Client: How does a binder grip a helical surface that mixes acidic and basic side chains with only a few hydrophobic ones?

Consultant: It has to cover the greasy spots while giving the surrounding charges partners, or leaving them in water. That is the problem posed by this site on a four-helix bundle protein from Phycisphaerales. All structures and binding effects we discuss are computed predictions, not measurements.

Client: The target sequence is: MGRLKAEFIDRVENFSHRVMDVAETLESQHRSWRIIDQMIGAGSSVGANVCESDEALSRKDFAKGLGIALKELGEARYWLRFVVRRRWLPSRRLDLLQKEAIEIKRILGAMVTRTNRNSKAVR

The starting binder, a nanobody numbered sequentially along its chain, is: QVQLVESGGGLVQPGRSLRLSCAASGYTLEYYLTAWYRQAPGKQRELVASITSFGNTDYADSVKGRFTISRDNGKNTVYLQMNSLKPEDTAVYYCNVGVDRYWGQGTQVTVSS

The predicted pose of the binder on its target:
Amino acid sequence: MGRLKAEFIDRVENFSHRVMDVAETLESQHRSWRIIDQMIGAGSSVGANVCESDEALSRKDFAKGLGIALKELGEARYWLRFVVRRRWLPSRRLDLLQKEAIEIKRILGAMVTRTNRNSKAVR
Amino acid sequence: QVQLVESGGGLVQPGRSLRLSCAASGYTLEYYLTAWYRQAPGKQRELVASITSFGNTDYADSVKGRFTISRDNGKNTVYLQMNSLKPEDTAVYYCNVGVDRYWGQGTQVTVSS
């Protein structure tokens, strides 16, 4: 039994796969492989770091892993905005994914804040 | 396994109302982002409304003020209340859970005289 609800892990893994879908679409359009590679890295790392944090042995490692996932999510969100601003995909194609990224950010942020608060509560 | 069952579609006159339902099994809707899409003949599927796990809602400009998305966590069901229906609302309406991950089979809504 890990530190996270199974539904949340599934949700974040799904997010990583949806970012991969965007990257594959851009690849089929022959867009910049450098940007596609950055998107793949950031998007996949969100899921990977959340899954790793679920198995953390300490609250400190749990919060650190979620912090890394938040950083990667921030980068993934940047590239999604980039794609929309460049009009490489219509904004309506990415609306739901961008909303999901914001929701995951809020959940992860609340978890990190709560975990850090509990670690500091001693004394 | 996840199943999404849409219902509530039909043929109605302009100006009337319909309520669509999406009942889920194998997935607890409370924890996920859920959306309604629609696809008219010959057109691309478009996002109509969404509701987040926090209950935040959003709507396409074409339906704002007329459509309302809601969720009943106890029934594991998402609704789309469609008021003041117009012929341009004619489409197959699809329930989506998990950002394009799971789709229902769709329910037809036809608005015509």
């Amino acid at each position: 039994m890990g530190r996270l609800k199974a539904e949340f892990i599934d949700r974040v893994e799904n997010f990583s796969h949806r970012v991969m879908d965007v990257a594959e679409t851009l690849e089929s359009q022959h867009r910049s492989w450098r940007i596609i590679d950055q998107m793949i890295g950031a998007g996949s790392s969100v899921g990977a770091n959340v899954c790793e944090s679920d198995e953390a042995l300490s609250r400190k490692d749990f919060a650190k892993g979620l912090g890394i996932a938040l950083k990667e999510l921030g980068e993934a969100r940047y590239w999604l905005r980039f794609v929309v601003r460049r009009r490489w995909l219509p904004s309506r194609r990415l609306d739901l994914l961008q909303k999901e990224a914001i929701e995951i950010k809020r959940i992860l942020g609340a978890m990190v804040t709560r975990t850090n608060r509990n670690s500091k509560a001693v004394r | 396994q996840v199943q999404l069952v849409e219902s509530g579609g039909g043929l109605v006159q302009p100006g009337r109302s319909l309520r669509l339902s999406c009942a889920a099994s194998g997935y607890t809707l409370e924890y996920y982002l859920t959306a309604w899409y629609r696809q008219a003949p010959g057109k691309q599927r478009e996002l109509v409304a969404s509701i987040t796990s926090f209950g935040n809602t959003d709507y396409a400009d074409s339906v704002k003020g007329r459509f309302t998305i809601s969720r009943d966590n106890g029934k594991n069901t998402v609704y789309l209340q469609m008021n003041s229906l117009k012929p341009e609302d004619t489409a197959v309406y699809y329930c989506n859970v998990g950002v394009d991950r799971y789709w229902g089979q769709g329910t037809q809504v036809t608005v015509s005289s």

How do they meet?

Consultant: The nanobody's CDR1 and CDR3 loops reach target residues D10, R11 and N14. Both also join the framework in covering the area around the target's L96, while CDR2 meets K99, E103 and I107. Each round compares one mutation with the parent, the best design so far.

Client: The first round is A35L. The binder's A35, in CDR1, rests against the target's L96. What happens?

Consultant: The modelled interaction gets much weaker, and no reliable pose emerges. Alanine already reaches L96, so leucine's three extra carbons probably have nowhere to go.

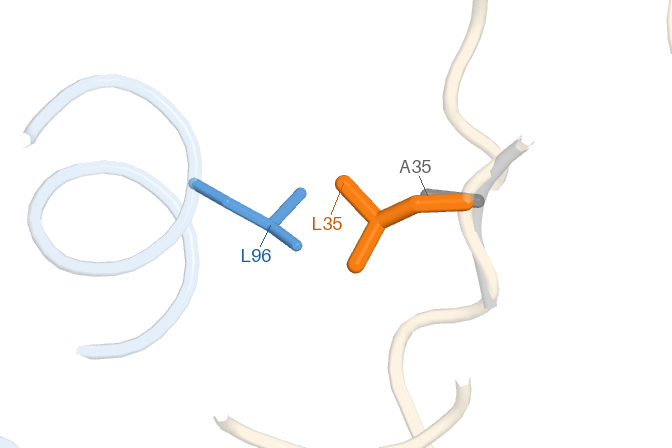
A35L overlaid on the parent's pose near L96, with the old side chain gray, the new one orange and target residues blue. The close-ups each come from a single predicted structure, whose polar contacts are dashed; the text counts only contacts that most of the models share.

Client: What about L33F? This CDR1 leucine lies against the target's L96, K99 and E100.

Consultant: Predicted binding is far weaker, with no dependable placement for the nanobody. Phenylalanine is still hydrophobic, but its broad, rigid ring may not fit among those three residues.

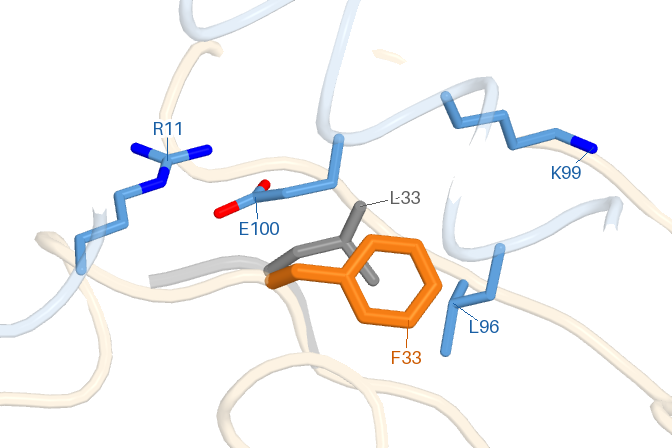
L33F superimposed on the parent's pose, with target residues R11, L96, K99 and E100.

Client: In CDR2, D58 leans on the target's K99 and forms a salt bridge with it. How does D58P fare?

Consultant: It greatly weakens the modelled interaction and leaves the pose uncertain. Proline cannot pair with lysine's positive charge, which is a likely cause, and it also constrains the backbone.

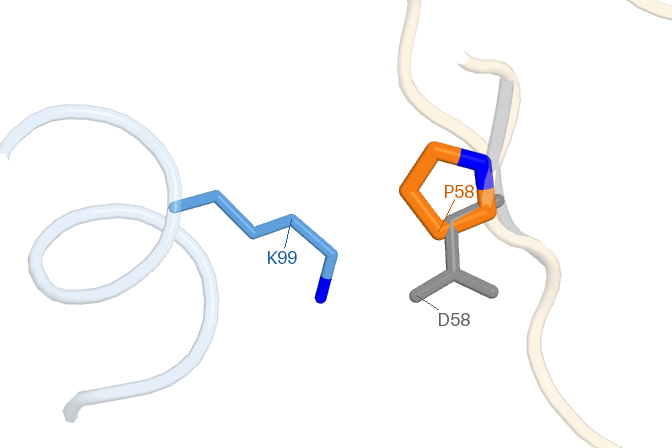
D58P laid over the parent's pose beside the target's K99.

Client: V99 in CDR3 nestles among the target's R18, L96, L97 and E100. What does V99Y do?

Consultant: The predicted interaction becomes much weaker, and the complex has no convincing arrangement. A space bounded by two leucines seems suited to compact, nonpolar valine, whereas tyrosine brings both bulk and a hydroxyl.

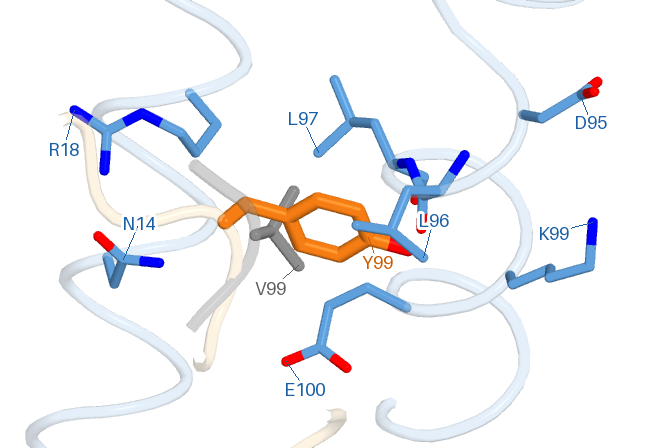
V99Y on the parent's pose, amid target residues N14, R18, D95, L96, L97, K99 and E100.

Client: The binder's S50, in CDR2, only grazes the target's L96 and K99. And with S50L?

Consultant: The modelled interaction gets weaker. No trustworthy pose shows where leucine would sit, but light contact need not mean spare room, and a larger side chain may crowd its neighbors.

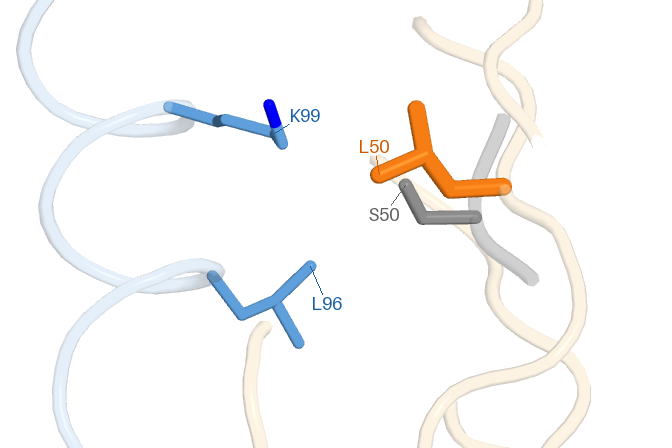
S50L beside the target's L96 and K99.

Client: Y27 in CDR1 hydrogen-bonds to the target's D10. What comes of Y27H?

Consultant: Predicted binding stays about the same, so the parent is kept. Histidine makes no lasting contact with the target, suggesting that this hydrogen bond contributes little, perhaps because the binder's Y32 and R101 also engage D10.

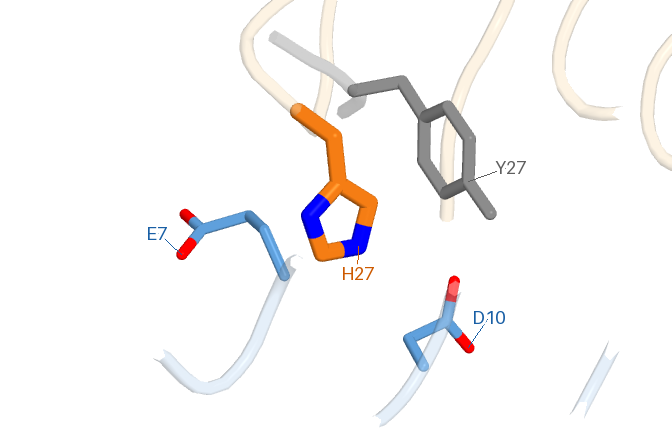
Y27H with the target's E7 and D10.

Client: Back at S50, with its light touch on the target's L96 and K99, what about S50D?

Consultant: Here the modelled interaction weakens sharply, without a credible pose. Aspartate might have paired with K99, but a charge beside L96 may be costly to strip of water. Both replacements are also larger than serine, which points to limited space.

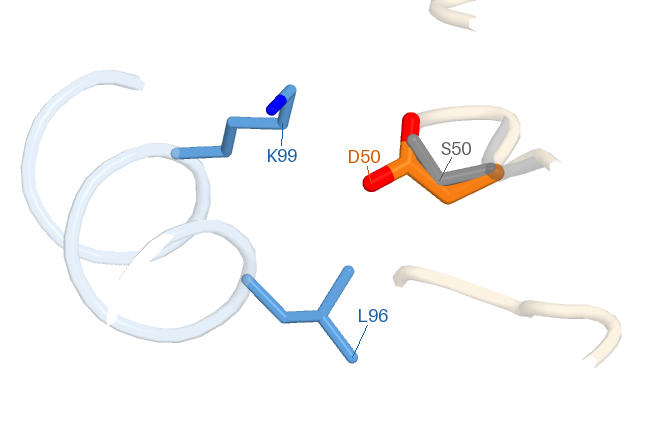
S50D overlaid on the parent's pose near the target's L96 and K99.

Client: S53 in CDR2 hydrogen-bonds to the target's R11 and E103, and its backbone also bonds to E103. How does S53G do?

Consultant: Much weaker binding is predicted, and the nanobody's position becomes unclear. Glycine lacks the hydroxyl that links these oppositely charged target residues, and it may also loosen the loop.

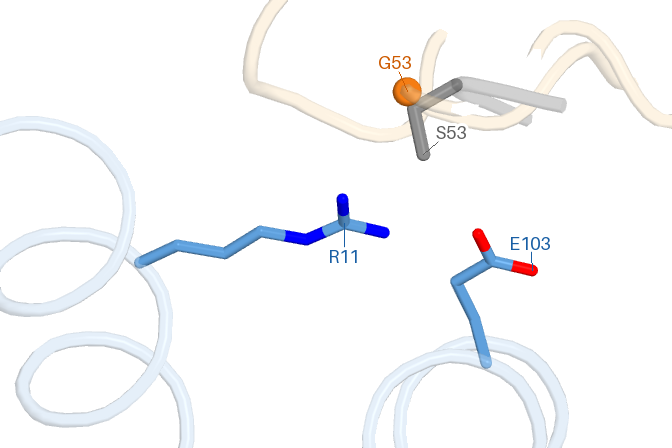
S53G near the target's R11 and E103.

Client: What if D58, the salt-bridge partner of the target's K99, is changed by D58G?

Consultant: Again the computed interaction is far weaker, with no well-defined pose. Glycine and proline have opposite effects on backbone freedom, yet both remove the carboxylate, so the lost charge pair is the simplest shared explanation.

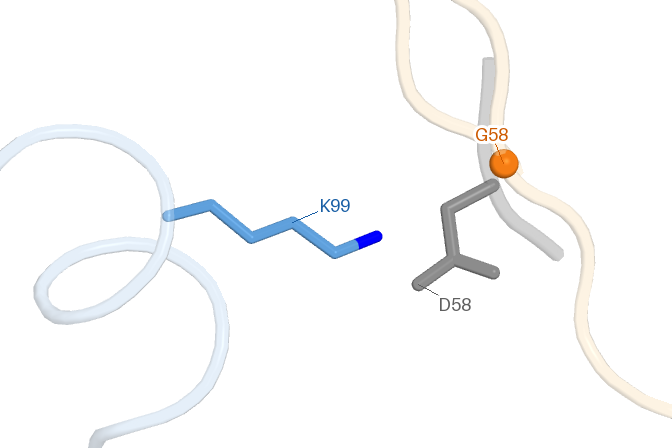
D58G beside the target's K99.

Client: V99T changes the valine that sits among the target's R18, L96, L97 and E100. What is the result?

Consultant: A large drop in modelled interaction strength, and no reliable pose. Threonine is nearly valine's shape, with a hydroxyl in place of one methyl. Taken with tyrosine, that suggests this spot wants a fully nonpolar side chain.

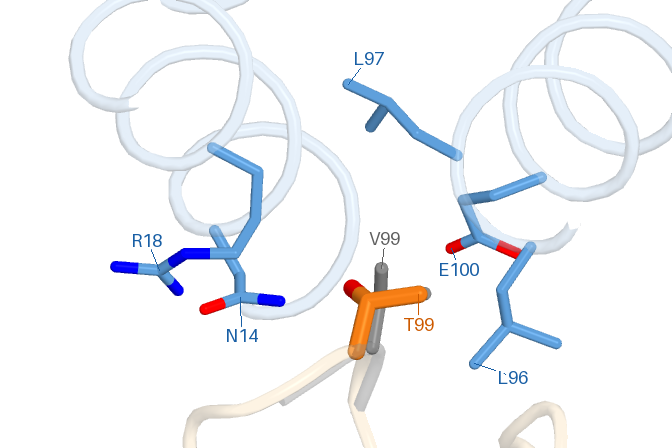
V99T superimposed on the parent's pose, with target residues N14, R18, L96, L97 and E100.

Client: T52 in CDR2 both touches the target's E103 and hydrogen-bonds to it. What happens with T52M?

Consultant: The predicted interaction gets much weaker, and the docking is left in doubt. Methionine is longer and has no hydroxyl to offer the carboxylate, so it probably costs both fit and a hydrogen bond.

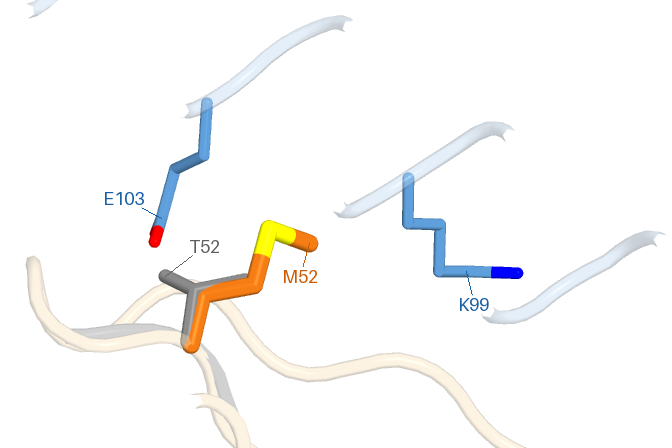
T52M laid over the parent's pose near the target's K99 and E103.

Client: L33I returns to the leucine lying against the target's L96, K99 and E100. How does it compare?

Consultant: The modelled interaction gets much stronger, and L33I becomes the parent. Isoleucine keeps the contacts with K99 and E100 but loses L96, while the binder's D58 now sits near the target's like-charged D95. Those contacts don't explain the gain. Possibly branching nearer the backbone steadies the local structure without adding phenylalanine's bulk.

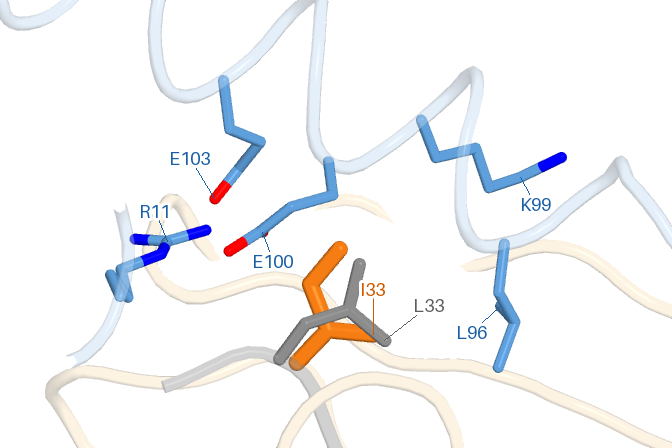
L33I among target residues R11, L96, K99, E100 and E103.

Client: On that parent, G98 in CDR3 makes a backbone hydrogen bond to the target's N14. What about G98P?

Consultant: It makes predicted binding far weaker, and no firm pose remains. Proline has no backbone NH and restricts the chain's angles, either of which could disrupt the bond to N14.

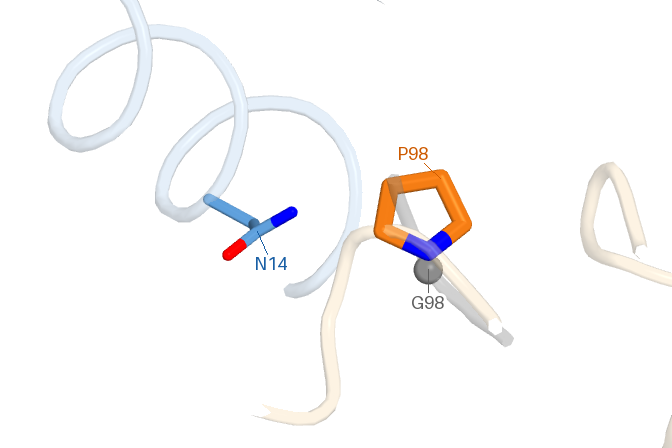
G98P on the parent's pose beside the target's N14.

Client: Y32 in CDR1 lies against the target's E7 and R11 and hydrogen-bonds to D10. What does Y32R bring?

Consultant: A much weaker modelled interaction, with the pose unresolved. Arginine could in principle pair with either acid, but it gives up the ring's packing and probably brings positive charge close to R11.

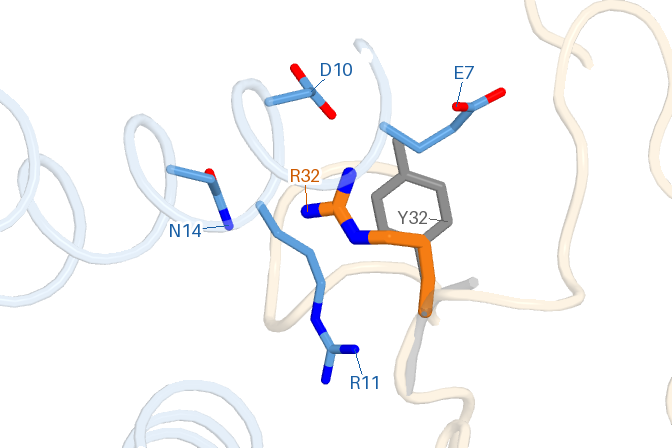
Y32R overlaid on the parent's pose, with target residues E7, D10, R11 and N14.

Client: And S53N, at the serine that hydrogen-bonds to the target's R11 and E103?

Consultant: The computed interaction weakens greatly, and the placement is unreliable. Asparagine can make hydrogen bonds too, but its polar atoms sit farther out. Together with glycine, this suggests the position needs serine's particular reach.

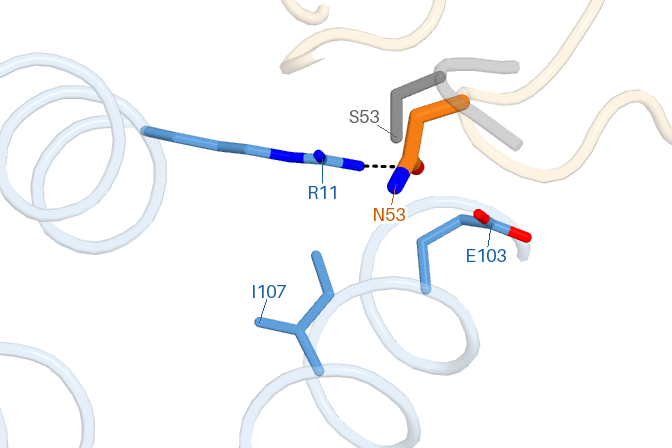
S53N with the target's R11, E103 and I107.

Client: F54 in CDR2 covers the target's E103, R106 and I107. How does F54S turn out?

Consultant: Binding is predicted to be much weaker. Serine hydrogen-bonds to E103, but the ring's packing disappears, as does the backbone bond from the binder's S53 to E103. The binder's I33 trades E100 for L96, and its framework L47 loses touch with L96. One new hydrogen bond apparently cannot replace that broad nonpolar cover.

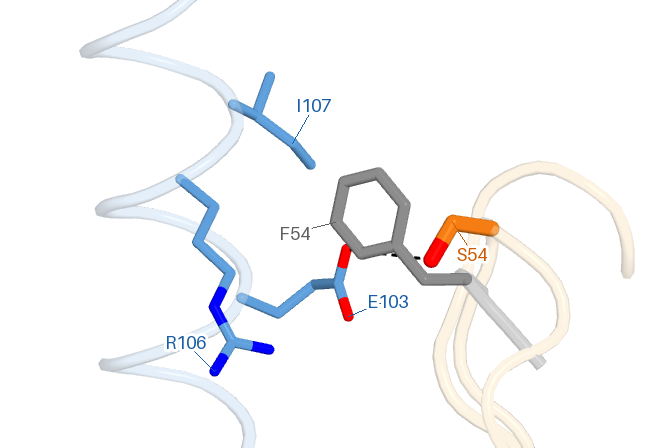
F54S beside the target's E103, R106 and I107.

Client: N56, also in CDR2, just brushes the target's E103 and R106. What happens with N56D?

Consultant: The modelled interaction gets stronger, so N56D joins L33I in the parent. Aspartate forms a salt bridge with R106 while also sitting close to negatively charged E103. The attraction seems to outweigh the repulsion, with almost no change in size.

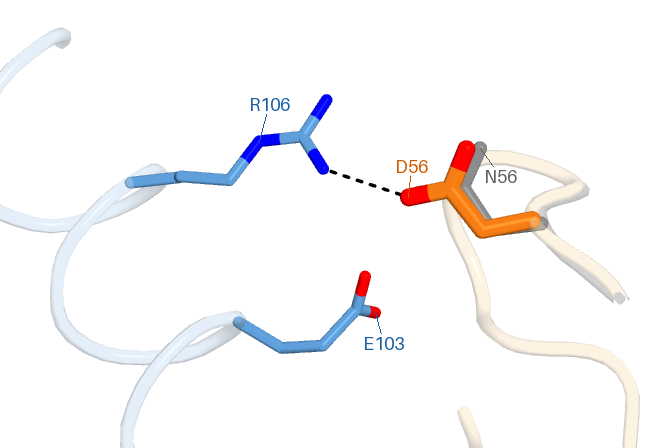
N56D near the target's E103 and R106.

Client: G98N alters the glycine whose backbone bonds to the target's N14. What is the effect?

Consultant: Predicted binding strengthens, and this mutation is carried forward too. Asparagine retains the backbone bond, adds a side-chain hydrogen bond to N14 and packs against it. The binder's Y27 and Y32 now also press on D10, and I33 regains L96 as L47 loses it. Unlike proline, asparagine probably builds on the existing bond without disturbing the backbone.

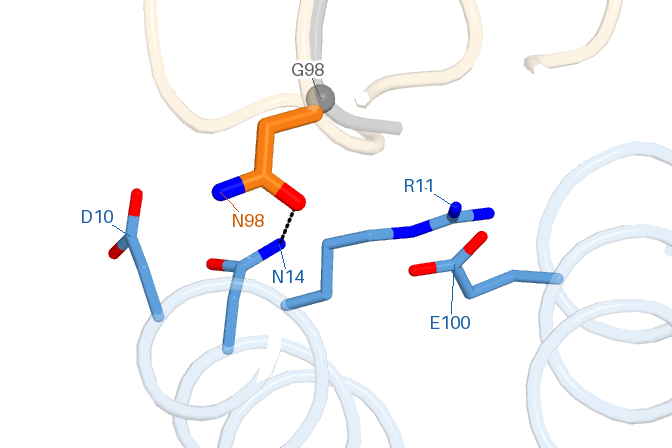
G98N with target residues D10, R11, N14 and E100.

Client: Y31 in CDR1 rests on the target's E7 and bonds to R11 through its backbone. How about Y31H?

Consultant: The modelled interaction is essentially unchanged, and the parent stays. Histidine preserves both contacts, while the binder's L47 replaces I33 in touching L96. Either ring seems adequate against E7, and the backbone bond needs no tyrosine.

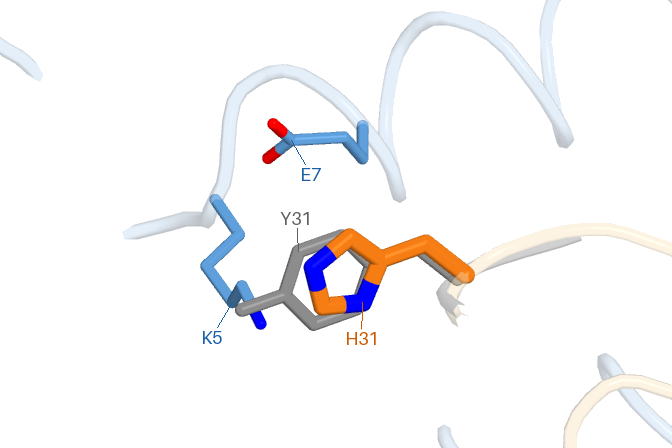
Y31H beside the target's K5 and E7.

Client: Which design is best overall?

Consultant: It is L33I/N56D/G98N, with a confidently modelled interface and far stronger predicted binding than the start. Its sequence is: QVQLVESGGGLVQPGRSLRLSCAASGYTLEYYITAWYRQAPGKQRELVASITSFGDTDYADSVKGRFTISRDNGKNTVYLQMNSLKPEDTAVYYCNVNVDRYWGQGTQVTVSS

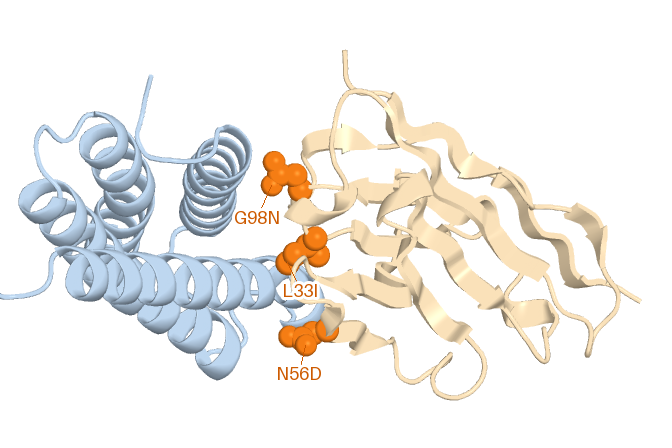
The whole final complex, with the target pale blue, the binder pale orange and the side chains that differ from the start as orange spheres.

Client: So what does this target want from a binder?

Consultant: The predictions favor compact nonpolar side chains around the target's L96: isoleucine at binder position 33, alanine at 35 and valine at 99, with a small serine nearby at 50. They also favor phenylalanine at 54 over the target's I107, and tyrosine at 32 against E7, D10 and R11.

Among the polar contacts, they favor short hydroxyl side chains at binder positions 52 and 53 for the target's E103, aspartates at 56 and 58 for R106 and K99, and asparagine at 98 for N14. Positions 27 and 31 appear more forgiving, since each tolerates histidine.

The changes to avoid, by these predictions, are extra bulk or polarity near the target's L96, arginine at binder position 32, proline at 98, and loss of the hydroxyls at 52 and 53, the ring at 54 or the acid at 58.